Client: The site on this PKD domain-containing protein from Methanosarcina is mostly strand surface, with small hydrophobic side chains scattered among charged ones. How does a nanobody cover the greasy parts while accommodating the charges?

The target is: MKKRQIYVYNISDSTEIKITPDNLSQQRPDIYGDRIVWQDQRNGNLDIFMYNLSIQKEIQITTSRLLQDCPVIYRDRILWYNNGKYGNYIHMCTISLKGSRMPVANFSANVTSGCCPLSVQFTDLSENSTEWKWDFGDNAYSADRNPVHTYNNAGVYTVSLIVKNENGTDAEKRSKYISVSSSNDKKD

The starting nanobody is: QVQLVESGGGLVQAGGSLRLSCAASGFTSPVWRMEWYRQAPGKEREGVAPINLSGHGTRYADSVKGRFTISRDNAKNTVYLQMNSLKPEDTAVYYCNVHVFVGEWTIGEYWGQGTQVTVSA

Co-folded model of the target and the binder:
Amino acid sequence: MKKRQIYVYNISDSTEIKITPDNLSQQRPDIYGDRIVWQDQRNGNLDIFMYNLSIQKEIQITTSRLLQDCPVIYRDRILWYNNGKYGNYIHMCTISLKGSRMPVANFSANVTSGCCPLSVQFTDLSENSTEWKWDFGDNAYSADRNPVHTYNNAGVYTVSLIVKNENGTDAEKRSKYISVSSSNDKKD
Amino acid sequence: QVQLVESGGGLVQAGGSLRLSCAASGFTSPVWRMEWYRQAPGKEREGVAPINLSGHGTRYADSVKGRFTISRDNAKNTVYLQMNSLKPEDTAVYYCNVHVFVGEWTIGEYWGQGTQVTVSA
Repeated sequence: MKKRQIYVYNISDSTEIKITPDNLSQQRPDIYGDRIVWQDQRNGNLDIFMYNLSIQKEIQITTSRLLQDCPVIYRDRILWYNNGKYGNYIHMCTISLKGSRMPVANFSANVTSGCCPLSVQFTDLSENSTEWKWDFGDNAYSADRNPVHTYNNAGVYTVSLIVKNENGTDAEKRSKYISVSSSNDKKD
Repeated sequence: QVQLVESGGGLVQAGGSLRLSCAASGFTSPVWRMEWYRQAPGKEREGVAPINLSGHGTRYADSVKGRFTISRDNAKNTVYLQMNSLKPEDTAVYYCNVHVFVGEWTIGEYWGQGTQVTVSA
């Protein structure tokens, strides 16, 4: 028995990805934006599944013991047939797009150079994050969103920020981001 | 085990193009960041461009801006560097660098062996 799979081709960069498992048969895909829906027989009956390209996650849409087939998606709506005891009817669900995005790490600093001791205000510029971990490059760390960190020693420091939400984790790293010089020798 | 395989280097005349690739395999966690670095003879290794998992966050070294393009294929765990309008000063060993989450809040960093790019006048 041939196994049918769902592929996504990105016209802009000529890339192709397979989004469905090899050992299953998936049919009748439809797409809107970054979301693909299809009918899938993995549970013994046909159910509707969705793949969200933005967060790279598969979501099962229908859980009923009925047969669900012929999905279409437009904007935040998915329609399909329910094949029920008393006939077929069209069903719709509305997808919430809130909380469906991966975090995107980013940050800035108020200064990137100065004499020790140097106090730096770091600012979180991340999107969709709910947790933070800073690595200041001098073996100090913080879980604050917008920490102030003081560098007591001269050096060049790499700064990293890891951010998380319920969908996943992202990080940003800026190599040799903070340059701390000694005070003028005359001032010591 | 974990491997980074760079390819696509070689000898090319000035004004030519090359496409480097680096295939990452053996990782059990997503490779959230892939980078290209280069090291010219007698010089320190310098960053060329990074790219994060979602394809955003690219930043090019000033010396390559407008000529090089970084991209990645997440399904193949592969990063590419399209190098156009090559100049003799682009001659270097090009290194692939990847970052993975090896714990909840812990980053692992891995380097490839490098691929030689030589641009003749």

Numbering runs sequentially along each chain, with no antibody scheme.

Consultant: All structures and binding outcomes here are computed, not measured. At the start, the binder's CDR3 lays F101, W105 and I107 around target I162, and its W32 rests on target A171. Binder R33, E104 and E109 form salt bridges with target E172, K164 and K173, respectively. Each step makes substitutions in the working design, the best binder so far.

Client: With F101H and W105K in CDR3, is it predicted to hold on as well as before?

Consultant: No, less well, so both are dropped. Binder F101 covers target I162 and T169 through A171, while W105 spans E131 through K133, I162 and K164. The variant has no dependable placement, but polar replacements plausibly cover that surface poorly.

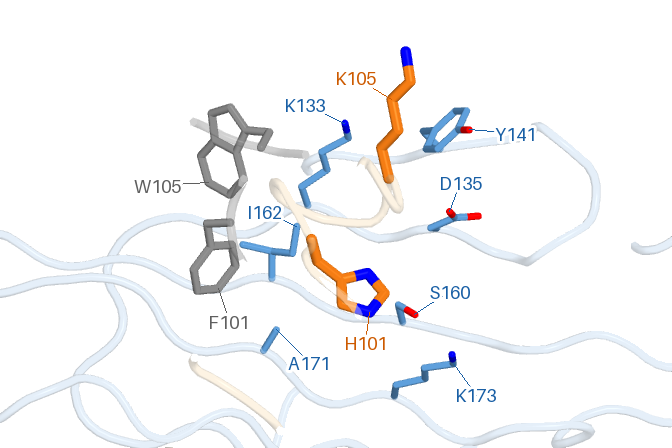
W105K and F101H overlaid on the earlier pose near target K133, I162 and A171, with old side chains gray, new ones orange and target residues blue. The close-ups each come from a single predicted structure, whose polar contacts are dashed; the text goes by what most predictions agree on, which may be fewer bonds.

Client: Should I prioritize L53R with H99Y?

Consultant: Yes, predicted binding rises, and this becomes the working design. In CDR2, leucine only grazes target Q56, whereas arginine forms a salt bridge with D170. In CDR3, tyrosine turns a faint contact with target K173 into a hydrogen bond. The pose also shifts, and binder N52 gains a hydrogen bond to target E172, so the credit cannot be divided.

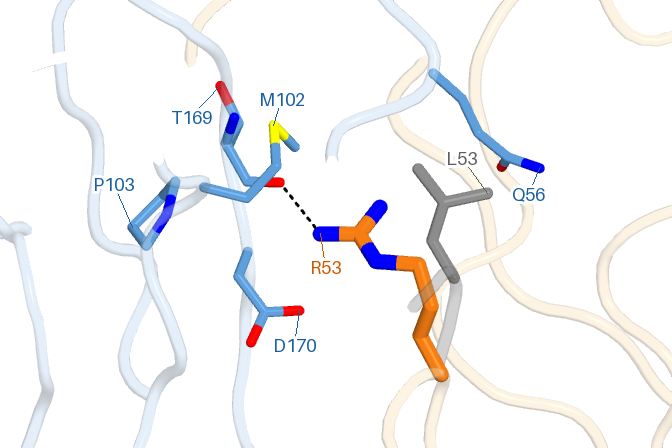
L53R beside target Q56, P103 and D170.

Client: Is Y99F with E104F bad news for binding?

Consultant: Yes, predicted binding suffers badly; neither stays. No reliable pose emerges. Phenylalanine lacks both the hydroxyl that Y99 offers target K173 and the charge that E104 offers target K164, so either loss could matter.

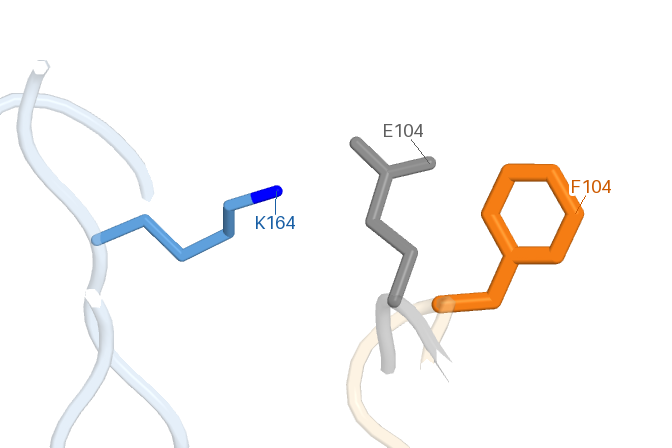
E104F overlaid on the earlier pose beside target K164.

Client: Up, down or flat for R53N with I107K?

Consultant: Down in the prediction, so we discard them. Asparagine merely brushes target D170, giving up the salt bridge. Lysine loses isoleucine's contact with target I162, probably because a charged tip suits that hydrophobic spot poorly.

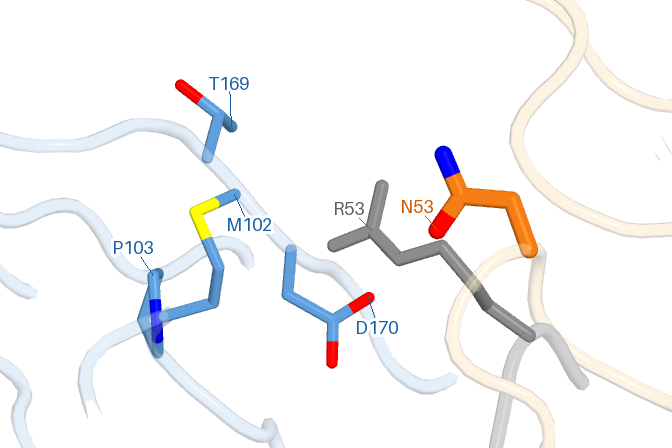
R53N near target P103, T169 and D170.

Client: Does the grip hold with P30Q and I107M?

Consultant: Yes, it is predicted to improve, and both carry forward. In CDR1, proline has no lasting target contact, and glutamine only skims target M102. Methionine lies against target I162, as isoleucine does. Its flexibility may improve the fit, but the contacts don't explain the gain.

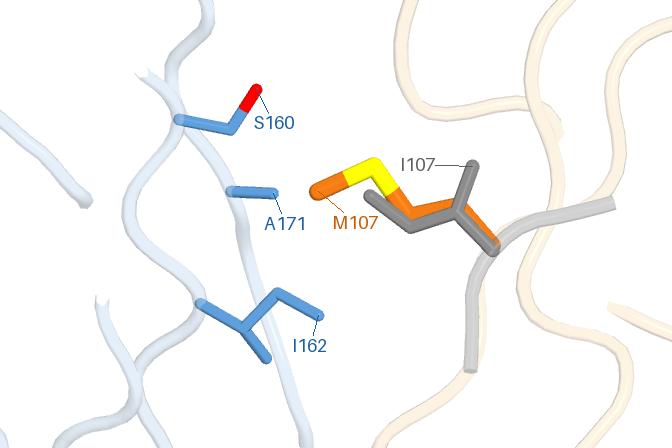
I107M among target S160, I162 and A171.

Client: Do N52Q and Y99N deserve priority?

Consultant: No, expected binding falls, and we keep the working design. Glutamine preserves the hydrogen bond to target E172, but the short asparagine at 99 loses tyrosine's bond and packing with target K173. New salt bridges, from binder R59 to target E172 and binder E109 to target K173, apparently don't compensate.

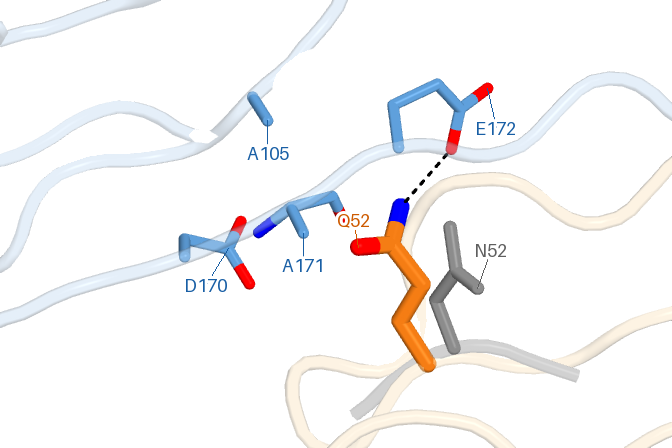
N52Q near target D170, A171 and E172.

Client: Frankly, do N52S and W105V hurt?

Consultant: Yes, severely by the prediction, so both go. The variant cannot be placed with confidence. Serine may be too short to reach target E172, and valine, although hydrophobic, offers little of tryptophan's broad face to target K133, I162 and their neighbors.

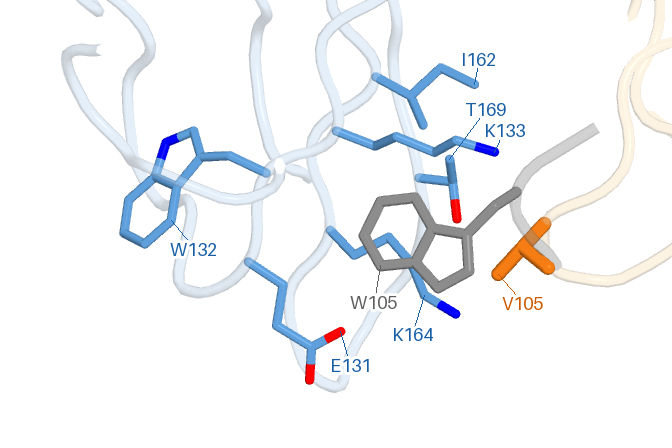
W105V overlaid on the earlier pose near target W132, K133, I162 and K164.

Client: Which way does binding go with F101Q and T106V?

Consultant: Sharply down, as modelled; neither is kept. Glutamine hydrogen-bonds to target T169 but abandons phenylalanine's contacts with I162, D170 and A171. Position 106 only grazes target I162 either way. The pose shifts, bringing binder W32 onto target I162 and T169, while binder N52 and Y99 lose their hydrogen bonds and M107 loses its packing.

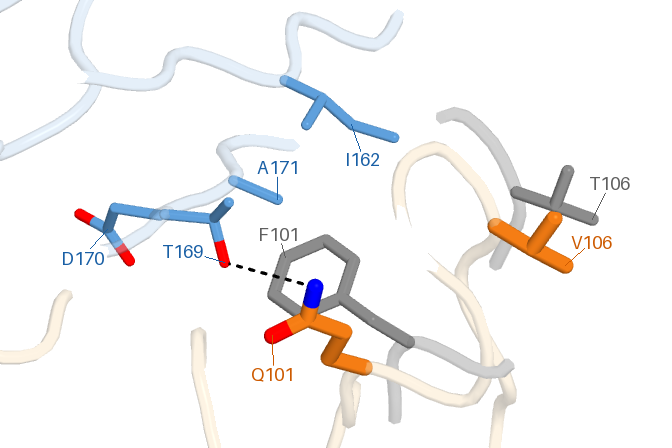
F101Q and T106V near target I162, T169, D170 and A171.

Client: Does a Q30M, F101T variant hold on as well?

Consultant: No, far less well in the prediction, so it is set aside. Methionine loses the light touch on target M102. Threonine bonds to target T169 and still meets D170, but leaves I162 and A171. Binder Y37 and E44 pick up target S175 and K176, while N52 loses its bond to target E172. Again, a polar contact seems a poor trade for the ring.

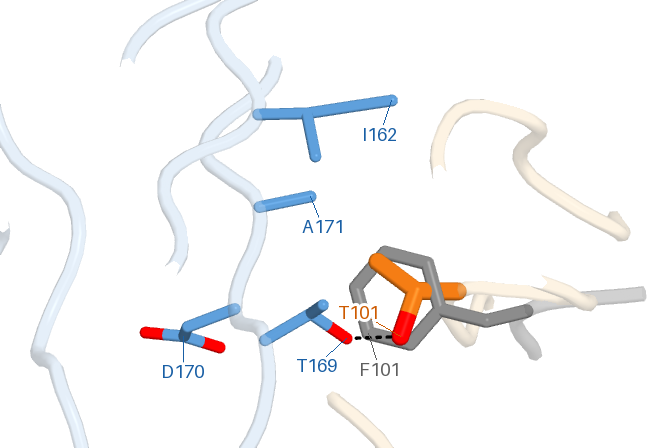
F101T near target I162, T169, D170 and A171.

Client: Should Q30W with E104G go on my shortlist?

Consultant: No, predicted binding falls steeply, and both are left out. There is no trustworthy pose to inspect. Tryptophan adds bulk where glutamine just skims target M102; glycine removes the salt bridge to target K164 and may loosen CDR3.

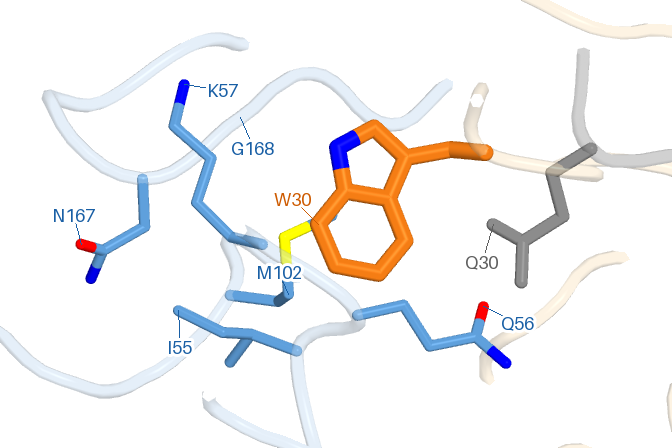
Q30W near target Q56, M102 and N167.

Client: Are N52Q and R53P bad news?

Consultant: Yes, predicted binding drops heavily, without a credible pose, so neither stays. Binder R53 now only brushes target M102, P103, T169 and D170. Since glutamine at 52 can keep the bond to target E172, I suspect proline distorts CDR2, though this pairing cannot prove it.

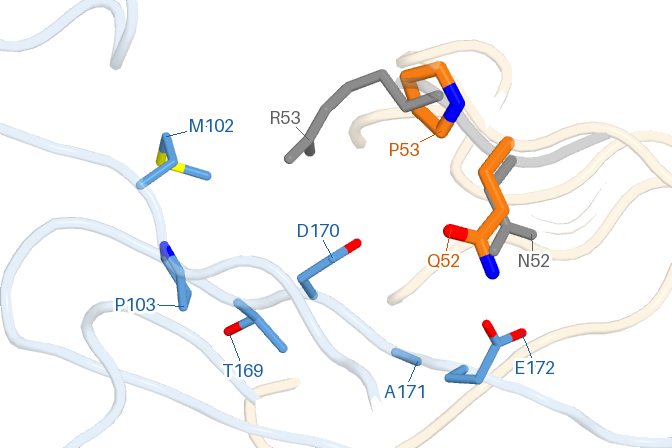
R53P and N52Q overlaid on the earlier pose near target P103, D170 and E172.

Client: Up, down or flat for R53F with W105D?

Consultant: Far down, computationally, and both are dropped. The placement is uncertain. Phenylalanine removes a lightly engaged positive charge near target D170. Aspartate replaces the broad ring with a small acid near target E131 and I162, plausibly losing coverage and adding repulsion.

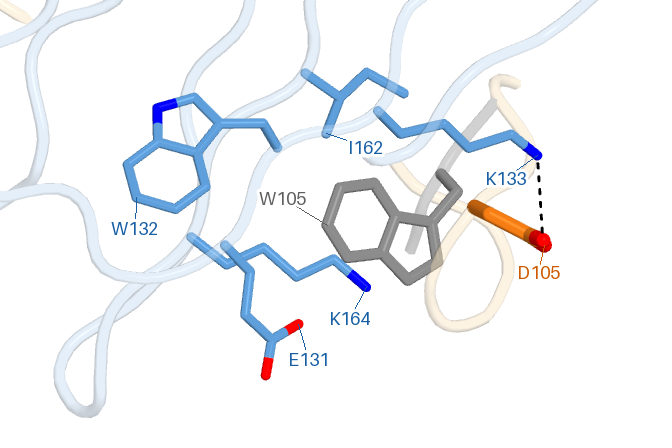
W105D among target E131, K133, I162 and K164.

Client: With T106S and M107Y, does it hold on as well?

Consultant: Yes, even better in the prediction, making this the working design. Serine grazes target I162 just as threonine does. Tyrosine keeps methionine's contact with I162 and also lies against target S160, hydrogen-bonding to it. Adding a bond while retaining hydrophobic cover is the likely benefit, though serine may contribute.

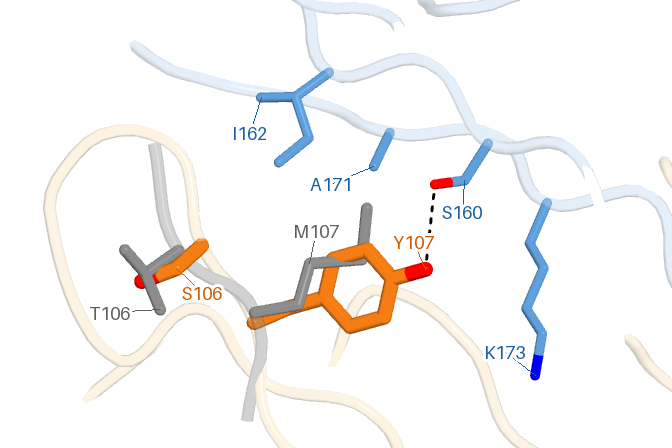
M107Y and T106S near target S160 and I162.

Client: Should I prioritize Y99W with F101Y?

Consultant: No, expected binding falls sharply, so we pass. No convincing pose appears, although both positions remain aromatic. Tryptophan may not reproduce tyrosine's bond to target K173, and an added hydroxyl at 101 may crowd the patch around target I162 and A171.

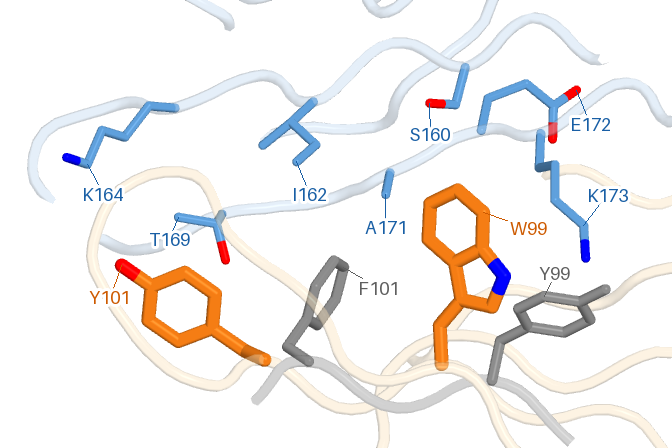
F101Y and Y99W near target I162, A171 and K173.

Client: Do F101S and S106I spell trouble?

Consultant: Yes, predicted binding suffers greatly; both are discarded. The pose is again unresolved. Serine presumably leaves phenylalanine's patch around target I162 and A171 uncovered, while isoleucine adds bulk at a position that hardly meets the target.

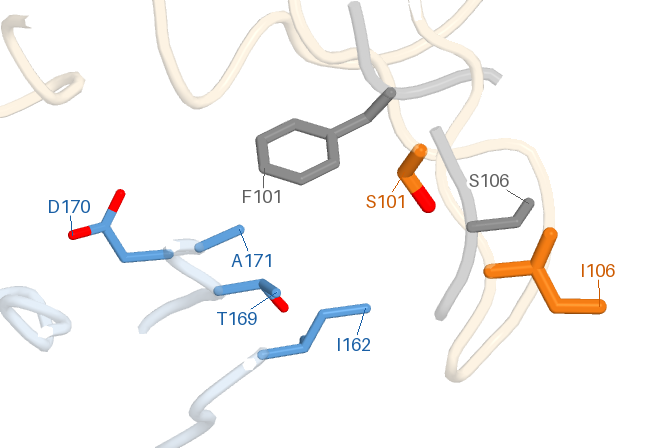
F101S and S106I overlaid near target I162, T169 and A171.

Client: Which direction for Y107N with E109K?

Consultant: Steeply down in the model, so neither stays. Asparagine loses target S160 and only brushes I162. Position 109 has no persistent contact before or after, though the charge reversal may matter near target K173. Binder R33 also loses its salt bridge to target E172 and sits near the like-charged K173.

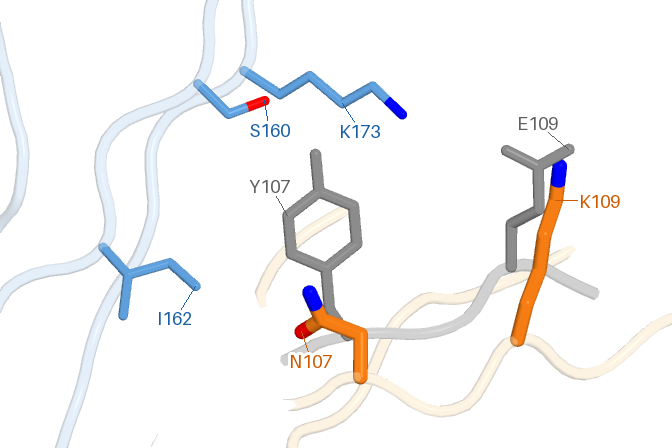
Y107N and E109K near target S160, I162 and K173.

Client: Does the hold survive R53F with Y99Q?

Consultant: It is predicted to weaken, so both are dropped. Binder R53 now hydrogen-bonds to the backbone of target P103, and phenylalanine makes no lasting contact. Glutamine scarcely reaches target K173, losing tyrosine's bond and packing. The salt bridges from binder R59 and E109 reappear, again without rescuing the design.

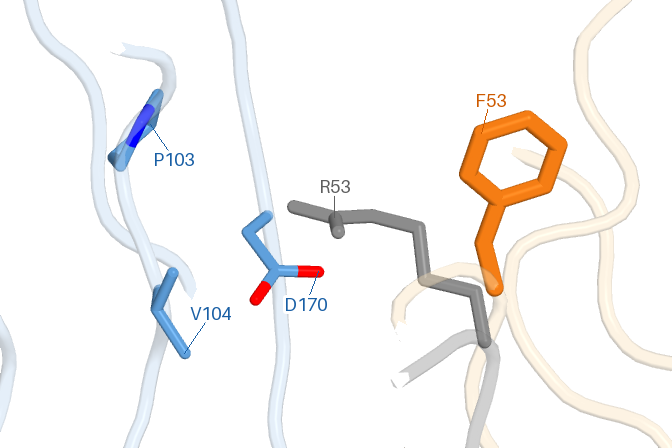
R53F near target P103, V104 and D170.

Client: Which design comes out best overall?

Consultant: The one carrying P30Q, L53R, H99Y, T106S and I107Y. It is predicted to bind far better than the start, with moderate confidence in its interface.

Its sequence is: QVQLVESGGGLVQAGGSLRLSCAASGFTSQVWRMEWYRQAPGKEREGVAPINRSGHGTRYADSVKGRFTISRDNAKNTVYLQMNSLKPEDTAVYYCNVYVFVGEWSYGEYWGQGTQVTVSA

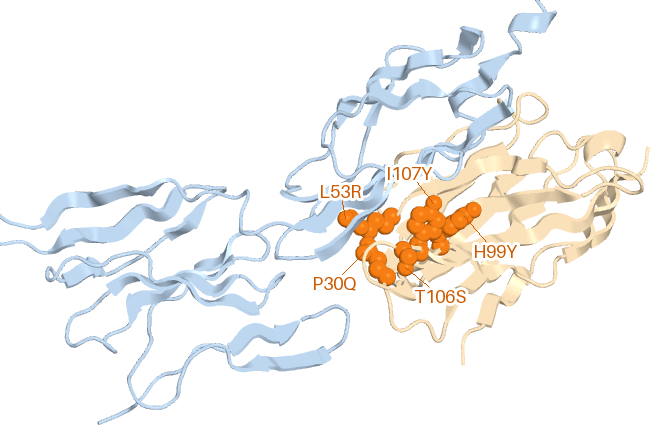
The final complex, with target pale blue, binder pale orange and side chains that differ from the start as orange spheres.

Client: So what does this target want from a binder?

Consultant: The predictions favor aromatic cover around target I162: binder F101 toward A171, W105 toward K133, and Y107 bonding to S160, with W32 alongside on A171 and E172. Around that core, they favor matched polar partners: binder R33 and N52 for target E172, Y99 for K173, E104 for K164, and R53 near P103 and D170. Binder positions 30 and 106 contribute little direct contact.

Substitutions always come in pairs here, so individual preferences are inferences. Still, the predictions argue against replacing F101, W105 or Y99, even with another aromatic at 99 or 101, against removing the acid at 104, and against lysine or asparagine at 107. They favor adding hydrogen bonds while keeping the hydrophobic surface covered.